# Reading a nanobody interface on a bacterial CoA-binding protein

The target is a CoA-binding protein from bacteria. The site of interest is a mostly helical surface that mixes acidic and polar side chains with small and medium hydrophobic ones.

Target sequence: MDSEGRIAIVGLSPKEHRDSHKVAKYLIEHGHDVVPVHPKATEILGRKCYPNLKSVEGPIEVVDVFLNPDRVTNVAEEAVEIGAKYFWLQLGVINDDAAELVRQAGLSVVMDRCIKIEHERISRGS

The binder is a 120-residue nanobody, which the model cannot initially place with confidence.

Starting sequence: QVKLQQSGGGLVQPGGSLRLSCAASESFFNVVVMGWYRQAPGNQRELVATISSRGVTYYADSVKGRFTISRDNAKNTVYLQMNNLEPGDTAVYYCNLFEREEGGRYEQYWGQGTQVTVSS

Modelled complex:
């Protein structure tokens, strides 16, 4: 994961106890540029929140998804259309059709893994 | 019955150019992405280039700067302009199309393949 690019977190909850919120906070604390995406919130963790991925201003390198698997398809298509490089489906988010689409479009795909856990593992190995 | 018809290809010397095309032989309603893959003997099929319905492109590092993908949305046709060809570009090139269907599923279609040979 490249620390120079922005990470859009789709399904980032404003509620502090939710995994999406904890992961976003972790990434921000470790110097990553996090862009919240949520249909109703206007700000999360002090950052402007966008209602959908296609409305985000500027380049996005990583699309990190905390949604029910059946809601992933539109986000996958949007990730392709905004030119993202990585499509990350969090723990329990499994959608093989969406993963195949974005992989065939040229994106790198991680499925059913937590970005925070993987970041901790890599950071400890330094 | 062929859904994607490829044309172009052939034998060319190193440094030469070729243009591949791939046309849908029937109407597709919700084309999400079209692109090109290639496969050399004994190797896995690899991505070469893709283009989304809105024109967003991806290129393999090995072809970036030498190959240009484009599409004609009115004809559901994708083109691959290949410049400064190298022996390592020798492969069968396959076009590919993803169409969105109801229920959030995709259908994937492949062309028949066309040989590109780069040899002195």
């Amino acid at each position: 994961m490249d620390s120079e690019g922005r990470i859009a977190i789709v399904g980032l909850s404003p509620k502090e106890h939710r995994d999406s919120h904890k992961v976003a906070k972790y990434l921000i604390e470790h110097g990553h540029d996090v862009v919240p995406v949520h249909p109703k919130a206007t700000e999360i963790l002090g950052r402007k929140c966008y209602p959908n991925l296609k409305s985000v201003e500027g380049p996005i390198e990583v699309v990190d998804v905390f949604l029910n698997p059946d809601r992933v398809t539109n986000v996958a298509e949007e990730a392709v259309e905004i030119g993202a490089k990585y499509f990350w489906l969090q723990l329990g988010v499994i959608n093989d059709d969406a993963a195949e689409l974005v992989r065939q479009a040229g994106l790198s795909v991680v499925m059913d893994r937590c970005i925070k856990i993987e970041h901790e593992r890599i950071s400890r190995g330094s | 019955q062929v859904k994607l018809q490829q044309s172009g290809g052939g034998l060319v010397q190193p440094g030469g150019s070729l243009r591949l095309s791939c046309a849908a032989s029937e109407s597709f309603f919700n084309v999400v992405v079209m692109g090109w893959y290639r496969q050399a003997p004994g190797n896995q099929r690899e991505l070469v280039a893709t283009i989304s319905s809105r024109g967003v492109t991806y290129y393999a590092d090995s072809v970036k700067g030498r190959f240009t993908i484009s599409r004609d949305n009115a004809k559901n046709t994708v083109y691959l302009q290949m410049n400064n060809l190298e022996p390592g570009d020798t492969a069968v090139y396959y076009c590919n199309l993803f169409e969105r269907e109801e229920g959030g599923r995709y259908e994937q279609y492949w062309g028949q393949g066309t040989q590109v040979t780069v040899s002195s």

Residues are numbered sequentially along each chain, not by an antibody scheme. All structures and outcomes here are computed, and experiments could disagree. Each variant is built on the best design so far, called the reference, and compared with it.

## 1. Y58D+Y106H

Which is predicted to bind more tightly, Y58D+Y106H or the reference? The reference. Two binder tyrosines, in CDR2 and CDR3, give way to smaller polar residues. Neither design has a reliable pose, so contacts cannot explain the difference.

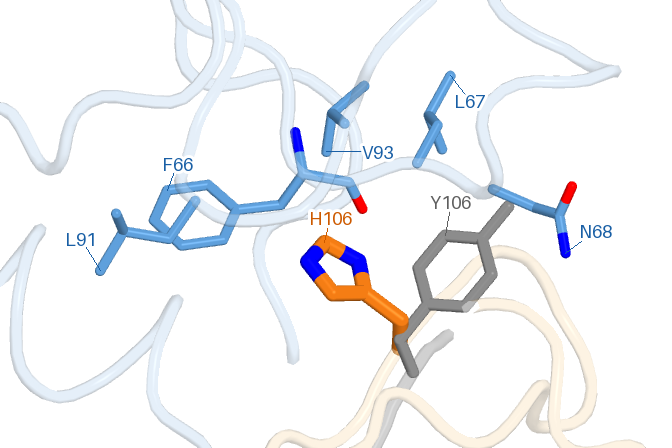
Y106H near target F66, L67 and N68, with the old binder laid onto the new pose, the old side chain gray, the new one orange and target residues blue. Here and below, any dashes link polar atoms that lie close in one sampled model; the discussion ignores those that don't recur across predictions.

## 2. V33L

Is V33L predicted to enhance affinity, reduce it or leave it alone? Enhance it. The nanobody now settles into a defined position, with its CDR1 residue L33 against target L101, Q104 and A105. Leucine reaches one carbon farther than valine, which probably lets it meet this largely nonpolar patch. V33L is carried forward.

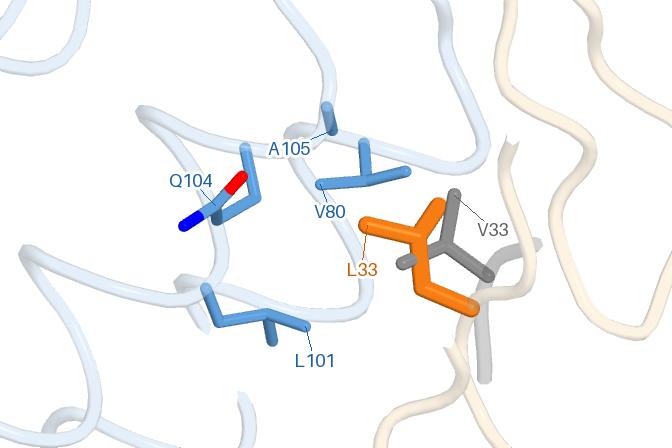
V33L with target V80, L101, Q104 and A105.

## 3. F98W+G104R

Would F98W+G104R be expected to raise or lower binding? Raise it, most likely. In CDR3, W98 keeps the phenylalanine's packing on target E100, L101 and Q104 and adds a hydrogen bond to Q104, plausibly through its ring NH. Binder R104, like the glycine before it, only grazes the target.

Elsewhere, binder T50 gains a hydrogen bond to the backbone of target Q104, while binder Y106 leaves target D97. The contacts point toward the tryptophan, but neither replacement is tested alone. Both are kept.

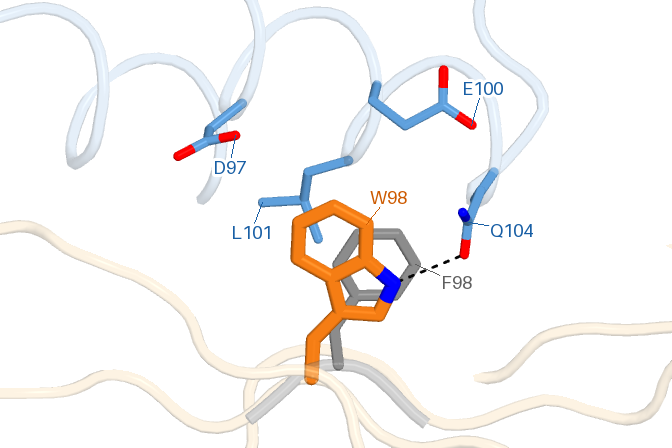
F98W with target D97, E100, L101 and Q104.

## 4. L33V+S53G

In predicted binding, is L33V+S53G an improvement or a regression? A large regression. The model can no longer place the binder. In the reference, L33 covers target L101, Q104 and A105, while S53 in CDR2 hydrogen-bonds to target E81 through both backbone and side chain. Restoring valine undoes a known gain, though losing the serine may also contribute.

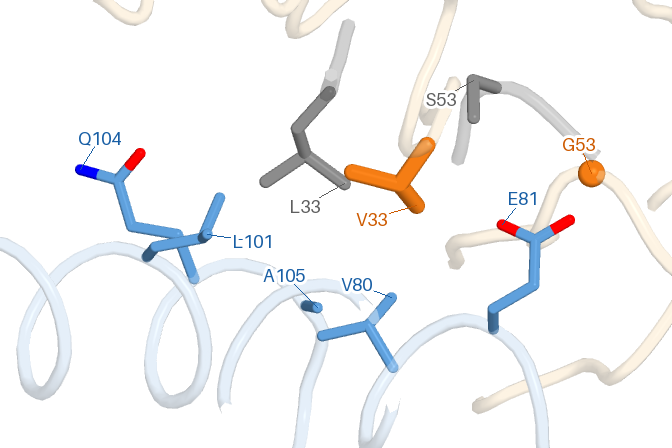
L33V+S53G with target V80, E81, L101, Q104 and A105.

## 5. R104L+Y106F

Does the model favor R104L+Y106F or the reference for binding? The reference. Binder L104 makes a backbone hydrogen bond to target T73, which the arginine hardly reached. F106 keeps the tyrosine's packing on target T73, E77 and L101 and adds D97, but loses the hydrogen bond to E77. Leaving that acidic residue without its hydroxyl partner is a plausible cost, although the two replacements cannot be separated.

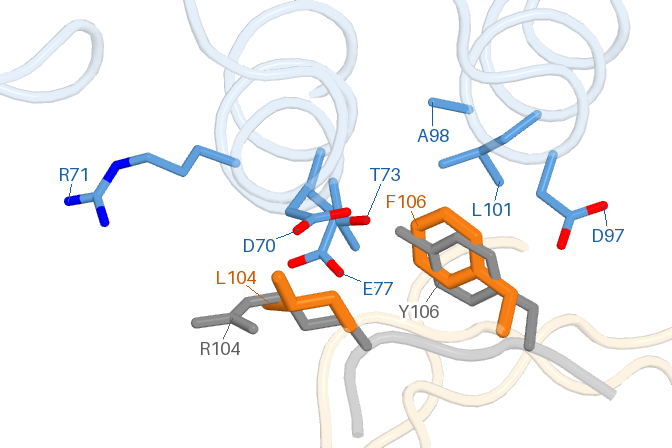
R104L+Y106F with target D70, R71, T73, E77, D97, A98 and L101.

## 6. V56F

How does V56F rate for predicted affinity: enhancing, reducing or neutral? Strongly reducing. Binder V56 in CDR2 rests on target E81, and phenylalanine extends that contact to I82 and G83. However, binder S52 and the S53 backbone lose their hydrogen bonds to E81, and binder V32 comes off target L101. The bulky ring seems to push the loop out of position, so touching more residues is a poor trade.

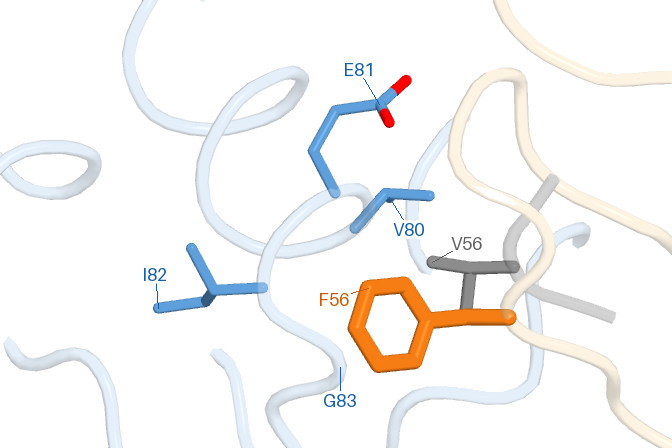
V56F with target V80, E81, I82 and G83.

## 7. S52K+R54Y

Should we expect S52K+R54Y to strengthen or weaken binding? Weaken it, by a lot. No dependable pose remains. In the reference, binder S52 hydrogen-bonds to target E81, while R54 packs against it and bonds to it through the backbone. Lysine might seem a natural partner for glutamate, but it may be too long to stand in for a closely fitted serine. The tyrosine could also be responsible.

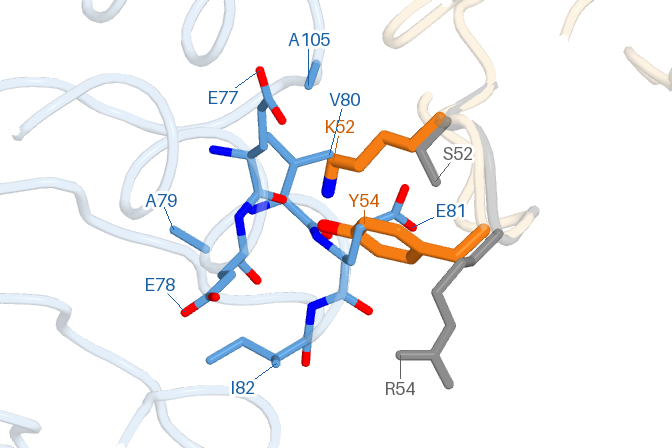
S52K+R54Y laid onto the earlier design's pose, with target residues including E77, V80 and E81.

## 8. T50A+V56P

Is T50A+V56P a step forward or back for modelled binding? A long step back. The binder's position again becomes uncertain. Alanine lacks the hydroxyl that binder T50 offers the backbone of target Q104. Proline replaces the valine lying on target E81 and restricts the shape of CDR2. Either could unsettle the interface.

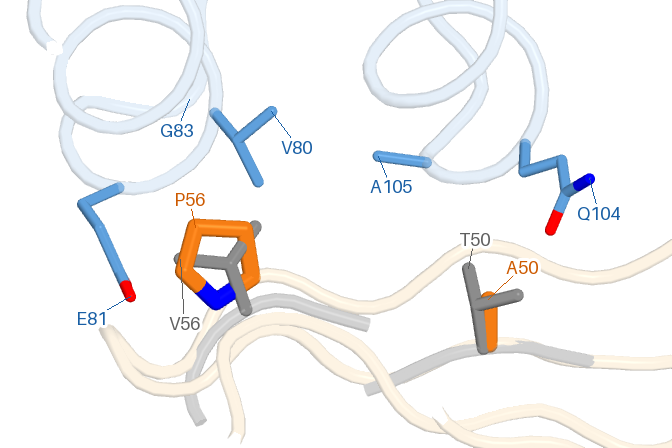
T50A+V56P laid onto the earlier design's pose, with target V80, E81, G83, Q104 and A105.

## 9. L33I+Y58N

Between L33I+Y58N and the reference, which is the tighter predicted binder? The reference, by a wide margin. The variant has no trustworthy pose. Isoleucine branches next to the backbone, as valine does, so it may fit target L101, Q104 and A105 less well than leucine. Asparagine also removes the binder Y58 ring that lay over target A105 and G106. The damage could come from either.

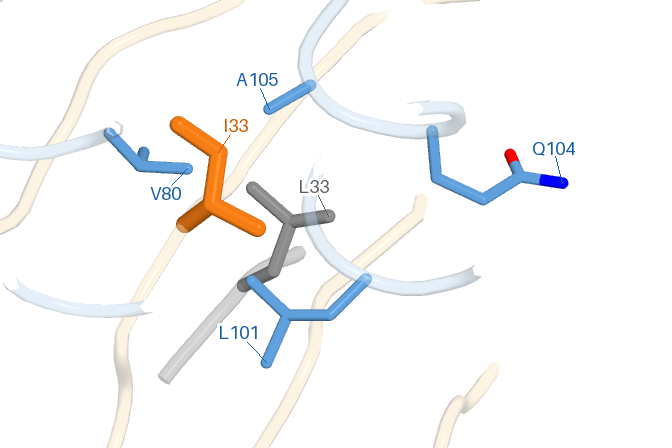
L33I with target V80, L101, Q104 and A105.

## 10. S53K+R54G

Does S53K+R54G come out as enhancing, reducing or neutral for computed affinity? Enhancing. Both binder positions keep their backbone hydrogen bonds to target E81, although the serine's side-chain bond and the arginine's packing disappear. At these two positions, the backbone appears to be what matters.

The new contacts are in CDR3, where binder R100 and R104 pack on target T73 and R100 hydrogen-bonds to N74. The nanobody may have shifted a little on the surface. This pair joins the reference.

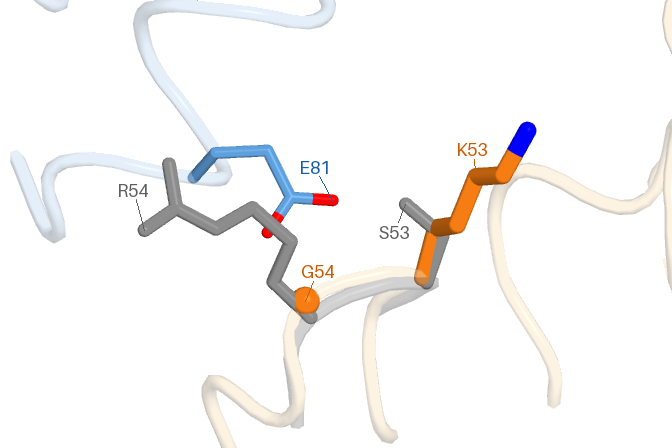
S53K+R54G with target E81.

## 11. G54P+G55F

Is G54P+G55F likely to raise or lower predicted binding? Lower it, sharply. The model loses track of where the binder sits. Binder G54 had a backbone hydrogen bond to target E81, which G55 only brushed. Proline has no backbone NH to donate, and replacing both glycines narrows the conformations open to the turn. Either effect could disrupt the hold on E81.

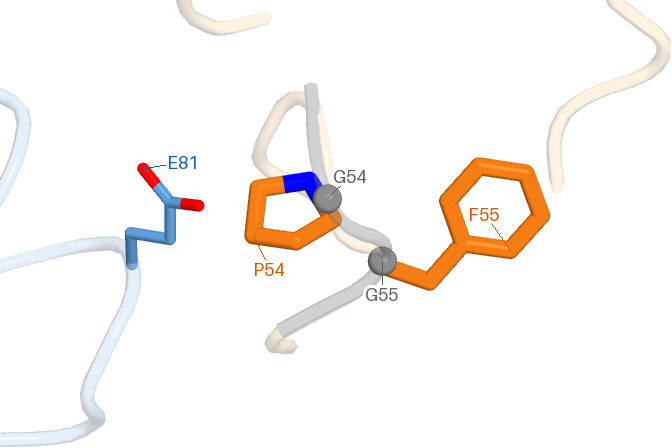
G54P+G55F with target E81.

## 12. R104P

Does R104P improve on the reference's predicted binding or fall behind? It falls behind. Binder R104 by now packs on target T73 and hydrogen-bonds to the backbone of D70. Proline exchanges these contacts for a backbone hydrogen bond to T73. That trade alone need not be harmful, and the cost may lie in the constraint proline puts on CDR3.

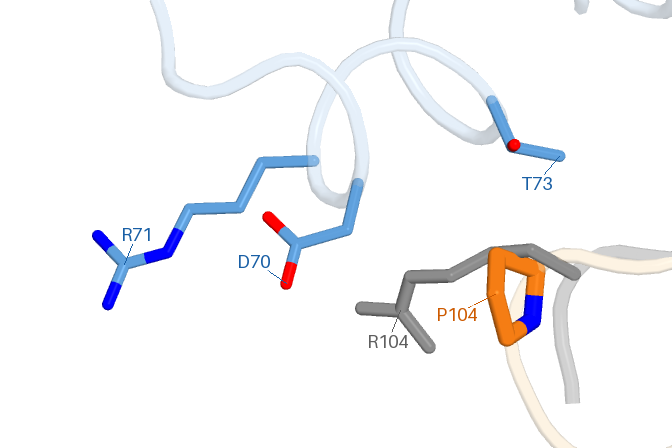
R104P with target D70, R71 and T73.

## 13. V56T+Y106L

Which should bind better according to the model, V56T+Y106L or the reference? The reference. Binder T56 swaps packing on target E81 for a hydrogen bond to its backbone. Binder L106 still touches target T73 and L101 and reaches D97, but gives up both packing and hydrogen bonding with E77.

The effects spread. Binder V32 and L33 leave target L101, and binder R100 leaves T73. Binder W98 picks up target D97, while binder R104 presses against the like-charged target R71. Neither replacement is isolated, but a setback again accompanies the loss of the bond to E77.

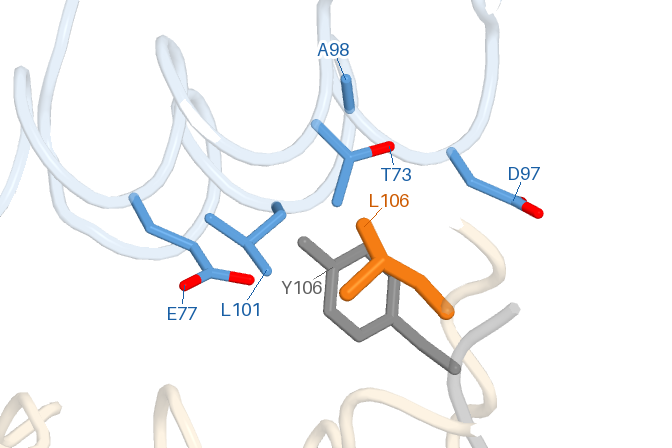
Y106L with target T73, E77, D97, A98 and L101.

## 14. R104H+Y106W

Would the model class R104H+Y106W as enhancing, reducing or neutral for affinity? Enhancing. Binder W106 retains the tyrosine's packing on target T73, E77 and L101 and its hydrogen bond to E77, and spreads onto A76, D97 and A98. Tryptophan plausibly suits this spot because it combines a broad ring with a hydrogen-bond donor.

Binder H104 packs on target D70 and makes a backbone hydrogen bond to T73, replacing the arginine's D70 bond and T73 packing. The gain belongs to the pair, and both are retained.

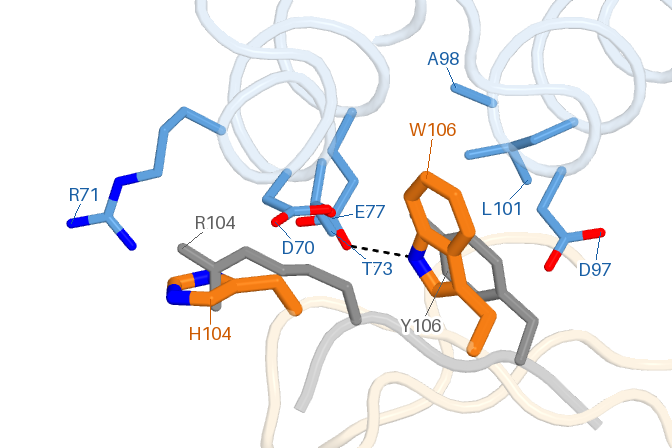
R104H+Y106W with target D70, R71, T73, E77, D97, A98 and L101.

## 15. G54K

Would G54K be expected to move binding up or down? Neither; it looks about the same. Binder K54 keeps the backbone hydrogen bond to target E81 and adds packing against it, with no evident benefit. This fits the idea that position 54 works through its backbone. The reference keeps glycine.

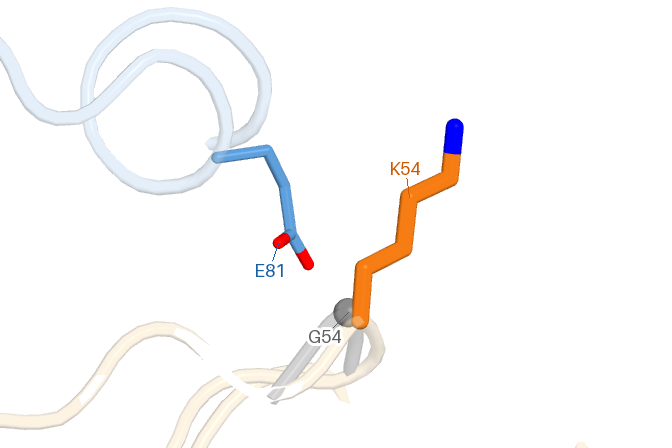
G54K with target E81.

## 16. H104S

For predicted binding, is H104S an improvement or a regression? Neither; it performs on par. Binder S104 loses the histidine's packing on target D70 but preserves the backbone hydrogen bond to T73. The D70 contact therefore seems dispensable, which suggests that W106 supplied much of the gain in variant 14. Histidine stays.

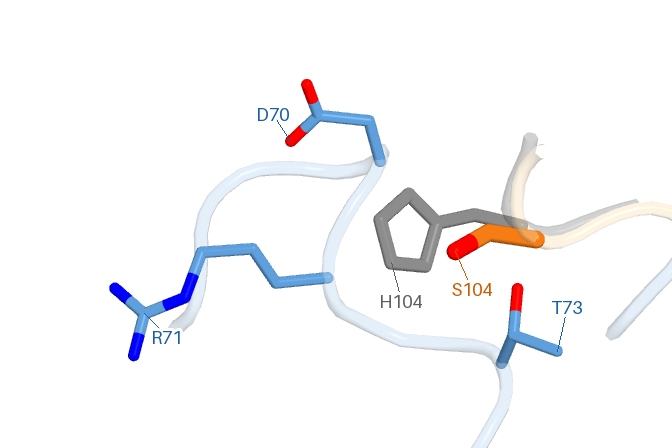
H104S with target D70, R71 and T73.

## The best design

Variant 14 is the best overall, with a confidently modelled interface and far better predicted binding than the start. It carries V33L+S53K+R54G+F98W+G104H+Y106W.

Final sequence: QVKLQQSGGGLVQPGGSLRLSCAASESFFNVVLMGWYRQAPGNQRELVATISKGGVTYYADSVKGRFTISRDNAKNTVYLQMNNLEPGDTAVYYCNLWEREEGHRWEQYWGQGTQVTVSS

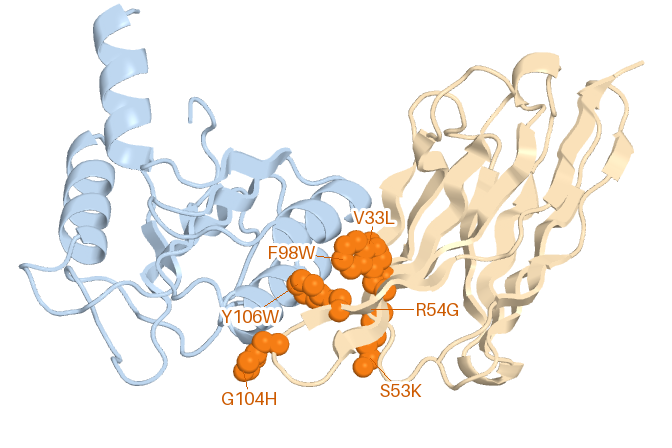
The whole final complex, with the target pale blue, the binder pale orange and side chains that differ from the start as orange spheres.

## What this target wants

The predictions favor hydrophobic cover over target L101, Q104 and A105, with leucine at binder position 33 and support from V32, Y58 and framework L47. Tryptophan at binder 98 adds packing and a hydrogen bond to target Q104, which also bonds to binder Y37 and T50.

Around target E77, they favor a large aromatic hydrogen-bond donor at binder 106, with tryptophan appearing in the best design. Binder R100 adds a salt bridge to the same glutamate.

At target E81, they favor a compact CDR2 turn, with serine at binder 52, valine at 56 and backbone hydrogen bonds from 53 and 54. There is some freedom at binder 54 (glycine or lysine) and 104 (histidine or serine).

The clearest things to avoid are valine at binder 33, a bulky ring at 56 and proline at 104. Evidence from paired replacements also argues against proline in CDR2, a long side chain at 52, and losing the aromatic ring at 58 or the donor at 106.